# Editing a nanobody against a DUF3168 protein

The target is a DUF3168 domain-containing protein from Halomonadaceae, possibly just one domain of it. The binder is a 113-residue nanobody, numbered sequentially rather than by an antibody scheme.

Target sequence: MLNLLNTVKGHLDQGGLFDGWSVVFYRWYDDDTAADAPPTVLIRPDGGGTSDQYGQRPDVVIAAMGAVNDPVTPGDLMQAVKLYLLEHFSAPQIVNFEILGDVAGPMMSANGRPVYQLNVRCWTENL

Starting nanobody: EVQLVESGGGVVQPGGSLRLSCVASRISISSLLMAWYRQTPGNQRDWLATISSGGYARYADSVKGRFTVSRDNAKNTVYLQMNSLRPEDTALYYCRDLNYGYWGQGTLVTVSS

Predicted structure:
Amino acid sequence: MLNLLNTVKGHLDQGGLFDGWSVVFYRWYDDDTAADAPPTVLIRPDGGGTSDQYGQRPDVVIAAMGAVNDPVTPGDLMQAVKLYLLEHFSAPQIVNFEILGDVAGPMMSANGRPVYQLNVRCWTENL
Amino acid sequence: EVQLVESGGGVVQPGGSLRLSCVASRISISSLLMAWYRQTPGNQRDWLATISSGGYARYADSVKGRFTVSRDNAKNTVYLQMNSLRPEDTALYYCRDLNYGYWGQGTLVTVSS
């Protein structure tokens, strides 16, 4: 699972999509959710897709938490991630990225920070 | 074909100012996340600034307070205002569309006494 999350991050990093963002795996930490914390991206497994280490189609969630006074940028980022994955639909050990639904948000954190997310199915190679 | 064309580079003394422009053609920037980068010989490109479709800007620490990114969607143009220029700001400057991944060809900025 951590190798999958690193592969997804590395692929999107080639697009410059996370330049200027902090990136965390698995969960938001308390420091990440503070009202004055820097803009942060979360990449995490989606609850059911990680039980099989040889799974063909693990799902991941990519989410962006913006600043309290910036309601637009996290949504713009997730739209850019969606379009990048549609254009650049494969990566090492990932045969295809499948977008599940669309960019969702804004959801508001407890500290009033806007959050947008995207659900992605990663079609992996058998190794 | 989509093009991004940077202009406004040149030679300037330390402490000087330049304004770079990035004009897009065959694509509207009005809904796009746009960014500025720079590159010195032998190094990877460095992210400088990003501007959202709504005009919200974010900056790398190395340029915060000296550089300002802005956009004029009616002119399909993104700007980078560079103030208090230093010799280490000497680089090839690129704009980028982060939604589709297009790059401009770059404009050279030289800061020397």

The site combines a helical face, carrying the target's Val72, Thr73, Asp76, Leu77, Ala80 and Leu83, with neighboring stretches around Gly15 to Trp21, Pro39, and Asp70 and Pro71. The nanobody meets it with all three CDR loops and with framework residues Tyr37 and Trp47.

Every structure and binding outcome here is a computed estimate, and none has been measured. Each variant is built on, and compared with, the best design so far, called the incumbent.

## 1. Positions 33, 54 and 56

The first variant changes leucine 33 to proline, glycine 54 to tyrosine and tyrosine 56 to arginine. In CDR1, Leu33 rests against the target's Asp76 and Leu77. In CDR2, Gly54 grazes the target's Val72 and Asp76, while Tyr56 covers Asp70, Pro71 and Val72.

On this prediction, the edits would make binding much weaker. No reliable complex emerges. Proline could distort CDR1 and arginine gives up an aromatic face, but the effects cannot be separated.

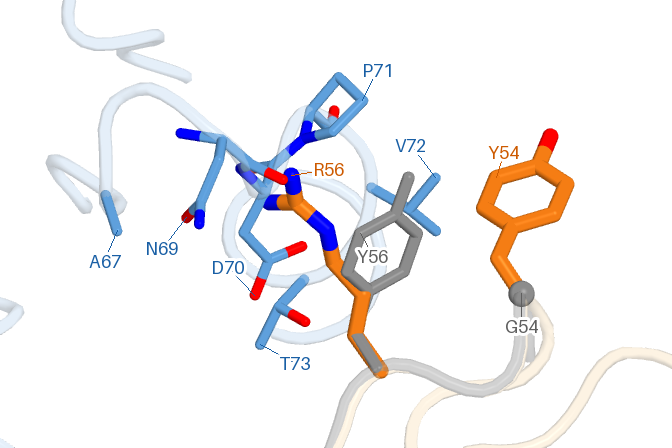
Tyrosine 56 to arginine and glycine 54 to tyrosine, overlaid on the incumbent's pose near the target's Asp70 to Val72, with old side chains gray, new ones orange and target residues blue. Throughout, dashed lines are the polar contacts of just the one model drawn; the text follows the consensus of the predictions, so the two can differ.

## 2. Positions 54, 96 and 99

Next come glycine 54 to isoleucine, arginine 96 to threonine and asparagine 99 to isoleucine. Gly54 sits at the contact's edge. In CDR3, Arg96 touches the target's Gly15 and hydrogen-bonds to its backbone, and Asn99 lies against the target's Ala80 and Leu83.

With these edits, the target is expected to find the nanobody a far looser partner. Its placement becomes uncertain. Threonine is probably too short to replace arginine's bond, though either isoleucine may also contribute.

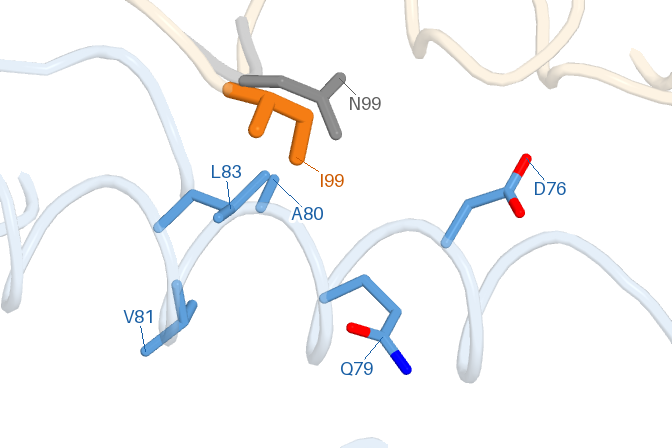
Asparagine 99 to isoleucine, overlaid on the incumbent's pose beside the target's Ala80 and Leu83.

## 3. Positions 52, 58 and 99

This variant takes serine 52 to aspartate, arginine 58 to tyrosine and asparagine 99 to glutamine. In CDR2, Ser52 contacts the target's Thr73, and Arg58 lies across Gly20, Trp21 and Pro39, bonding to the Gly20 backbone. Asn99 meets the target's helix.

The prediction places it far below the incumbent, without a trustworthy pose. One possible cause is the new negative charge near the target's Asp70 and Asp76.

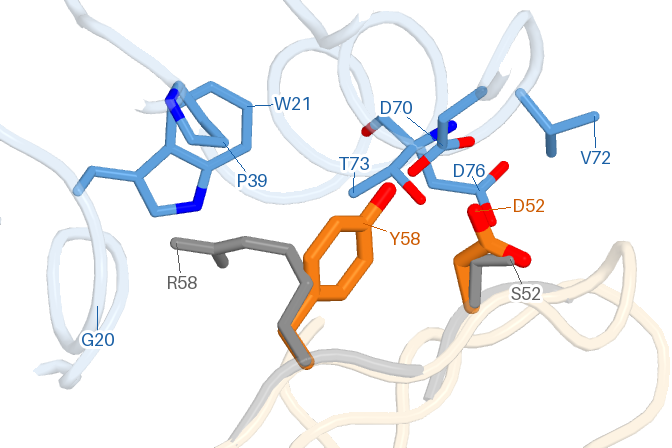
Arginine 58 to tyrosine and serine 52 to aspartate, overlaid on the incumbent's pose near the target's Trp21 and Thr73.

## 4. Positions 53, 56 and 98

The edits are serine 53 to threonine, tyrosine 56 to tryptophan and leucine 98 to isoleucine. Ser53, in CDR2, hydrogen-bonds to the target's Asp76 through backbone and side chain, and Tyr56 covers the target's Asp70 to Val72. Leu98, in CDR3, brushes the target's Gly15, Gly16, Leu17 and Ala80.

The computed consequence for complex formation is a gain, and this variant becomes the incumbent. Thr53 keeps the bonds and adds packing against Asp76, while Trp56 extends its coverage to the target's Asn69. Ile98 brushes only Leu17 and Ala80, and Arg96 loses its packing on Gly15 but keeps the bond. Adding surface while preserving the hydroxyl and aromatic character plausibly helps, though no single edit can take the credit.

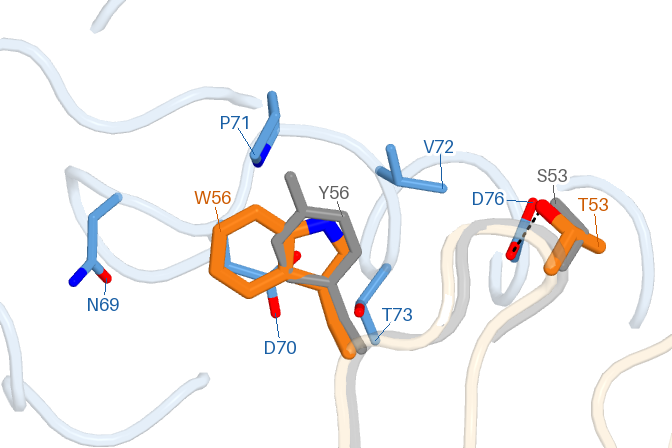
Tyrosine 56 to tryptophan and serine 53 to threonine, with the target's Asn69 to Thr73 and Asp76.

## 5. Positions 33, 54 and 100

Here we have leucine 33 to phenylalanine, glycine 54 to glutamate and tyrosine 100 to alanine. Leu33 sits on the target's Asp76 and Leu77, Gly54 now grazes only Val72, and Tyr100, in CDR3, leans on the target's Leu83.

Introduced together, they are predicted to impair binding severely, leaving no dependable complex. Crowding at 33, an acid near an acidic surface and lost packing at 100 are all candidates.

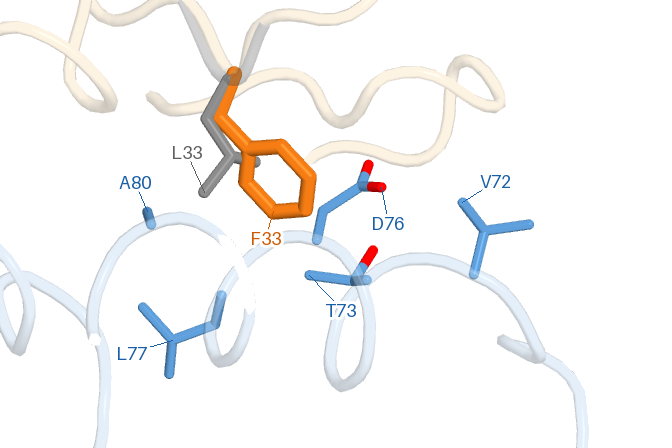
Leucine 33 to phenylalanine, overlaid on the incumbent's pose by the target's Asp76 and Leu77.

## 6. Position 96

The single edit is arginine 96 to leucine. Arg96 hydrogen-bonds to the backbone of the target's Gly15.

On this prediction, binding would be weaker. Leu96 makes only glancing contact with Gly15. A backbone carbonyl at the end of a helix is a natural partner for a long, positive hydrogen-bond donor, and leucine's inability to donate likely explains the loss.

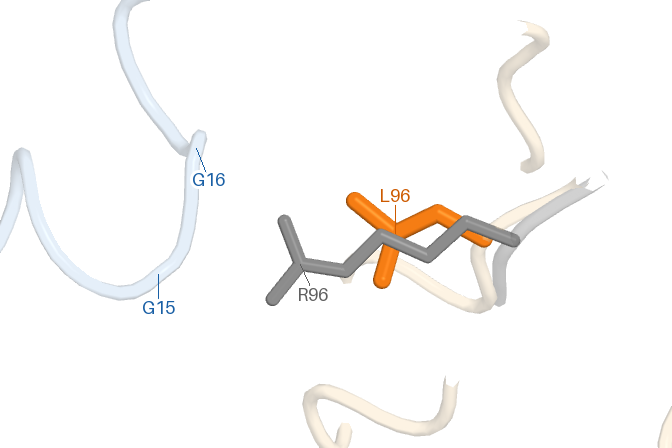
Arginine 96 to leucine, beside the target's Gly15 and Gly16.

## 7. Position 100

This variant changes tyrosine 100 to proline. The tyrosine rests on the target's Leu83.

The target is expected to find it a looser partner. Pro100 leaves Leu83 and just reaches the target's Glu87, while the binder's Ile98 settles against the target's Leu17. That new packing apparently cannot repay the lost aromatic contact, and proline may also constrain CDR3.

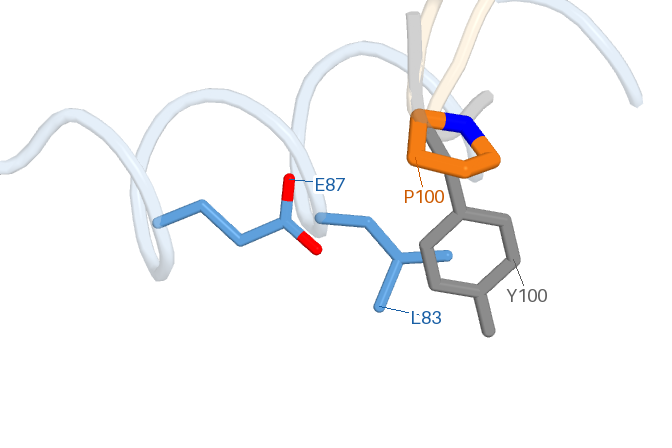
Tyrosine 100 to proline, with the target's Leu83 and Glu87.

## 8. Position 58

Now the edit is arginine 58 to isoleucine. Arg58 spans the target's Gly20, Trp21 and Pro39 and donates a hydrogen bond to the Gly20 backbone.

The prediction puts this variant far above the incumbent, which it replaces. Ile58 gives up the bond but packs against the same residues, and the binder's Ser52 gains a hydrogen bond to the target's Thr73. Tryptophan and proline make a largely nonpolar patch, which probably suits a compact hydrocarbon better than a flexible, charged chain that must shed water.

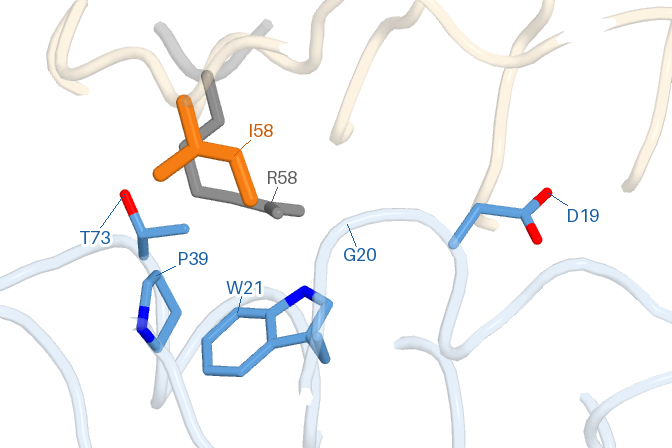
Arginine 58 to isoleucine, with the target's Gly20, Trp21, Pro39 and Thr73.

## 9. Position 52

This variant takes serine 52 to isoleucine. Ser52 both touches and hydrogen-bonds to the target's Thr73.

The computed consequence is a large loss, with no credible placement of the nanobody. Isoleucine removes the hydroxyl and adds branched bulk where the fit is probably close.

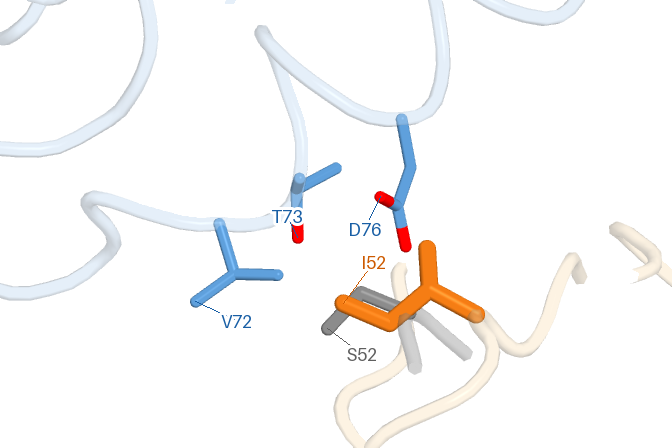
Serine 52 to isoleucine, near the target's Val72, Thr73 and Asp76.

## 10. Position 54

The edit is glycine 54 to tryptophan, at a position that only skims the target's Val72.

It is predicted to impair binding. Trp54 does pack against Val72, but the bond between the binder's Ser52 and the target's Thr73 disappears. Replacing glycine may shift the CDR2 turn, so that a contact at the rim costs a more useful one nearby.

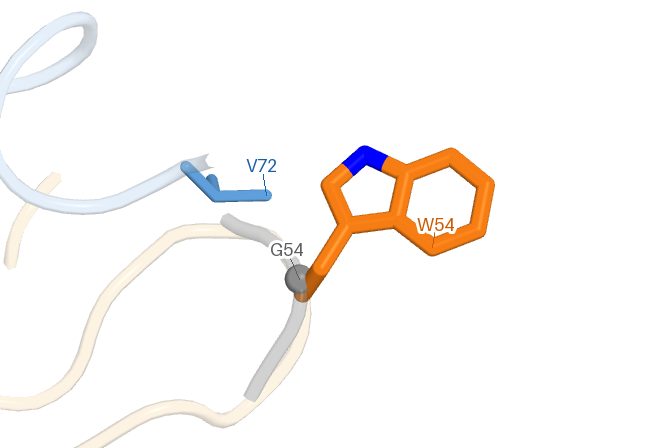
Glycine 54 to tryptophan, beside the target's Val72.

## 11. Position 52

Here we have serine 52 to glutamate, replacing the hydroxyl bonded to the target's Thr73.

On this prediction, binding would be much weaker, and the pose is unresolved. Glutamate brings negative charge toward the target's Asp70 and Asp76. Since neutral isoleucine also fares badly, extra size or the missing hydroxyl is the likelier common cause.

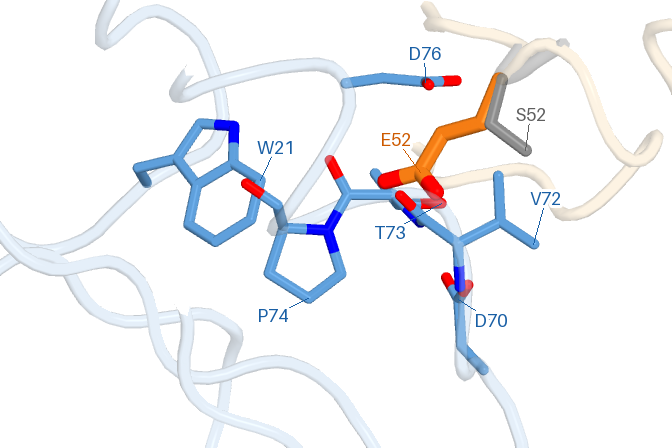
Serine 52 to glutamate, overlaid on the incumbent's pose among the target's Asp70, Thr73 and Asp76.

## 12. Position 98

This variant changes isoleucine 98 to alanine. Ile98 makes only light contact with the target's Leu17 and Ala80.

The target is expected to find it a far looser partner, and no convincing complex forms. Such light contacts do not explain so large an effect. Perhaps the larger side chain supports CDR3 or excludes water from the interface.

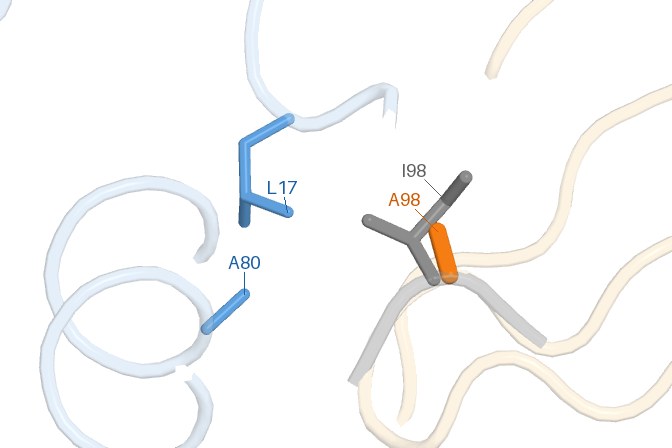
Isoleucine 98 to alanine, overlaid on the incumbent's pose by the target's Leu17 and Ala80.

## 13. Positions 54, 96 and 100

The edits are glycine 54 to arginine, arginine 96 to glutamine and tyrosine 100 to glycine. The old residues respectively skim the target's Val72, bond to Gly15 and lean on Leu83.

Predicted binding falls far below the incumbent's, with no reliable pose. Each position has already suffered from a different single edit, so the costs may be accumulating.

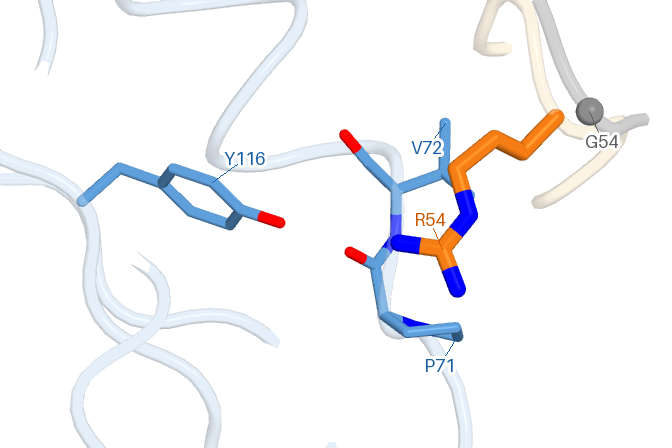
Glycine 54 to arginine, overlaid on the incumbent's pose near the target's Pro71, Val72 and Tyr116.

## 14. Positions 56, 96 and 100

This variant takes tryptophan 56 to tyrosine, arginine 96 to asparagine and tyrosine 100 to phenylalanine. Trp56 covers the target's Asn69 to Val72, while Arg96 and Tyr100 engage its Gly15 and Leu83.

The computed consequence is a heavy loss, and the placement is doubtful. Tyr56 docks in the starting design and phenylalanine keeps a ring, so suspicion falls on the short Asn96, although nothing isolates it.

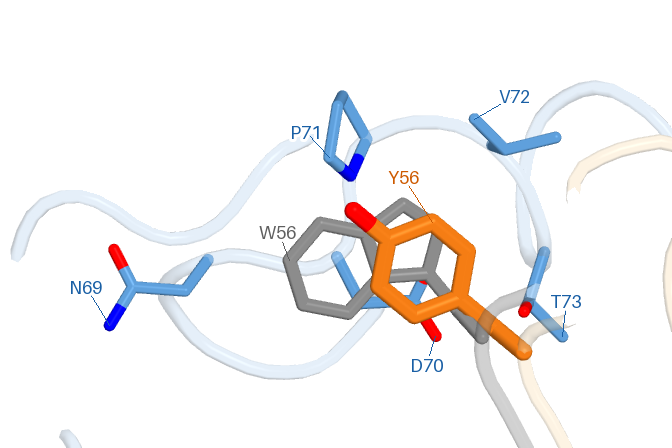
Tryptophan 56 to tyrosine, alongside the target's Asn69 to Thr73.

## 15. Positions 50, 53 and 96

Next come threonine 50 to lysine, threonine 53 to isoleucine and arginine 96 to asparagine. Thr50, in CDR2, grazes the target's Asp19, Thr53 bonds to its Asp76, and Arg96 to its Gly15.

Together they are predicted to impair binding greatly, leaving no clear pose. Lysine might pair with Asp19, but any such benefit is hidden in a variant that also removes the hydroxyl at 53 and shortens residue 96.

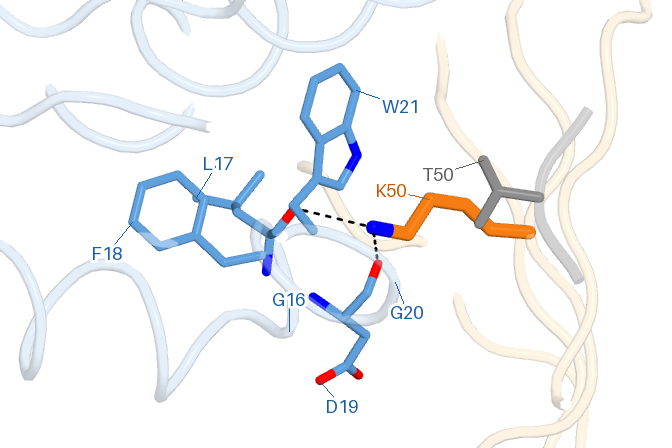
Threonine 50 to lysine, near the target's Gly16 to Trp21, including Asp19.

## 16. Positions 52, 53 and 54

Here CDR2 receives serine 52 to glutamine, threonine 53 to isoleucine and glycine 54 to aspartate. The old residues meet the target's Thr73, Asp76 and, lightly, Val72.

On this prediction, binding would be far weaker. The complex cannot be placed with confidence, plausibly because the turn loses both hydroxyls and its flexible glycine.

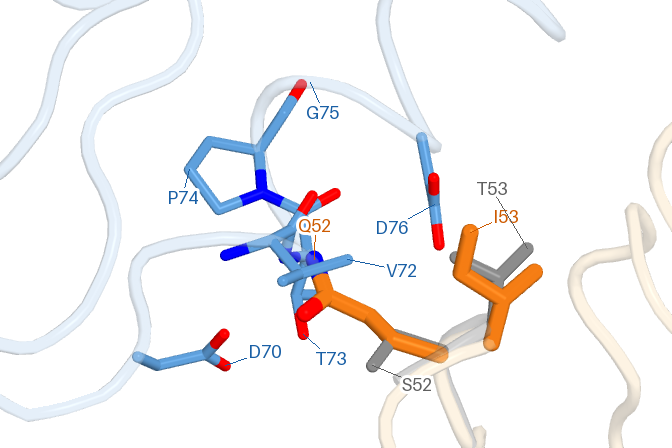
Serine 52 to glutamine and threonine 53 to isoleucine, overlaid on the incumbent's pose by the target's Thr73 and Asp76.

## 17. Positions 53, 54 and 58

The edits are threonine 53 to glutamate, glycine 54 to threonine and isoleucine 58 to tyrosine. Thr53 bonds to the target's Asp76, Gly54 skims Val72, and Ile58 sits on Gly20, Trp21 and Pro39.

The target is expected to find this a much looser partner, with no dependable pose. Glutamate facing Asp76 should be repulsive, though the other edits may share the blame.

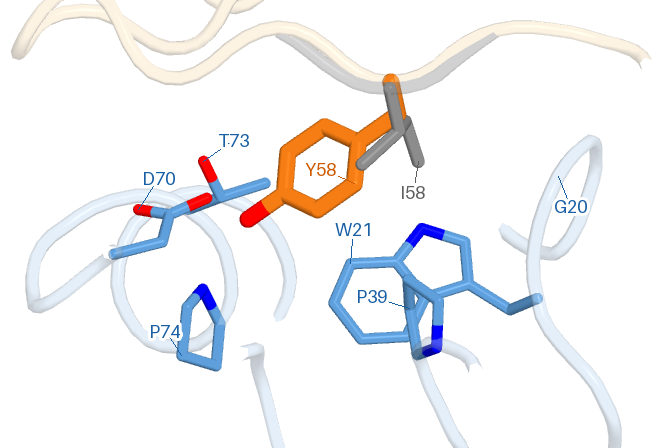
Isoleucine 58 to tyrosine, overlaid on the incumbent's pose by the target's Gly20, Trp21 and Pro39.

## What this target wants

The best design is variant 8, carrying serine 53 to threonine, tyrosine 56 to tryptophan, arginine 58 to isoleucine and leucine 98 to isoleucine. Its interface is confidently modelled, and its predicted binding is far better than the starting design's.

Final nanobody: EVQLVESGGGVVQPGGSLRLSCVASRISISSLLMAWYRQTPGNQRDWLATISTGGWAIYADSVKGRFTVSRDNAKNTVYLQMNSLRPEDTALYYCRDINYGYWGQGTLVTVSS

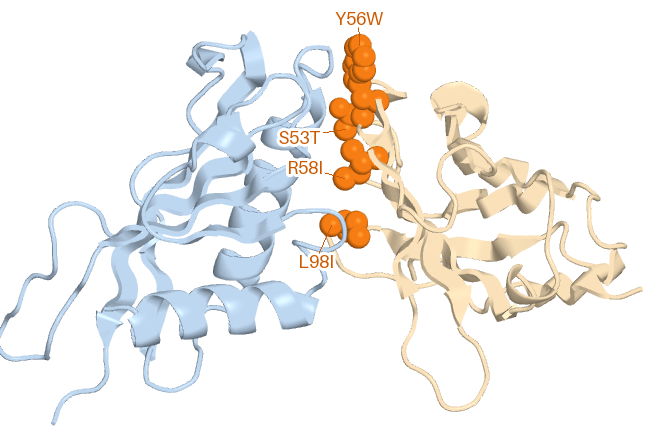
The whole final complex, with the target pale blue, the binder pale orange and the side chains that differ from the start as orange spheres.

In CDR2, the predictions favor a compact hydrophobic residue at 58 against the target's Trp21 and Pro39, the clearest single gain. They favor a small hydroxyl at 52 for the target's Thr73, and glycine at 54. A hydroxyl at 53 for the target's Asp76 and a broad aromatic at 56 over its Asn69 to Val72 also appear suitable, though neither is tested alone.

In CDR3, they favor arginine at 96 for the target's Gly15 backbone, a substantial aliphatic residue at 98, and tyrosine at 100 against the target's Leu83. The binder's Leu33 stays on the target's Asp76 and Leu77, and the unedited framework Tyr37 and Trp47 engage its Asp19, with Trp47 also covering Gly20.

The predictions argue against enlarging 52, putting bulk at 54, cutting 98 down to alanine, or giving up the donor at 96 or the aromatic ring at 100. On weaker evidence, they also discourage acidic side chains in CDR2, which faces the target's aspartates.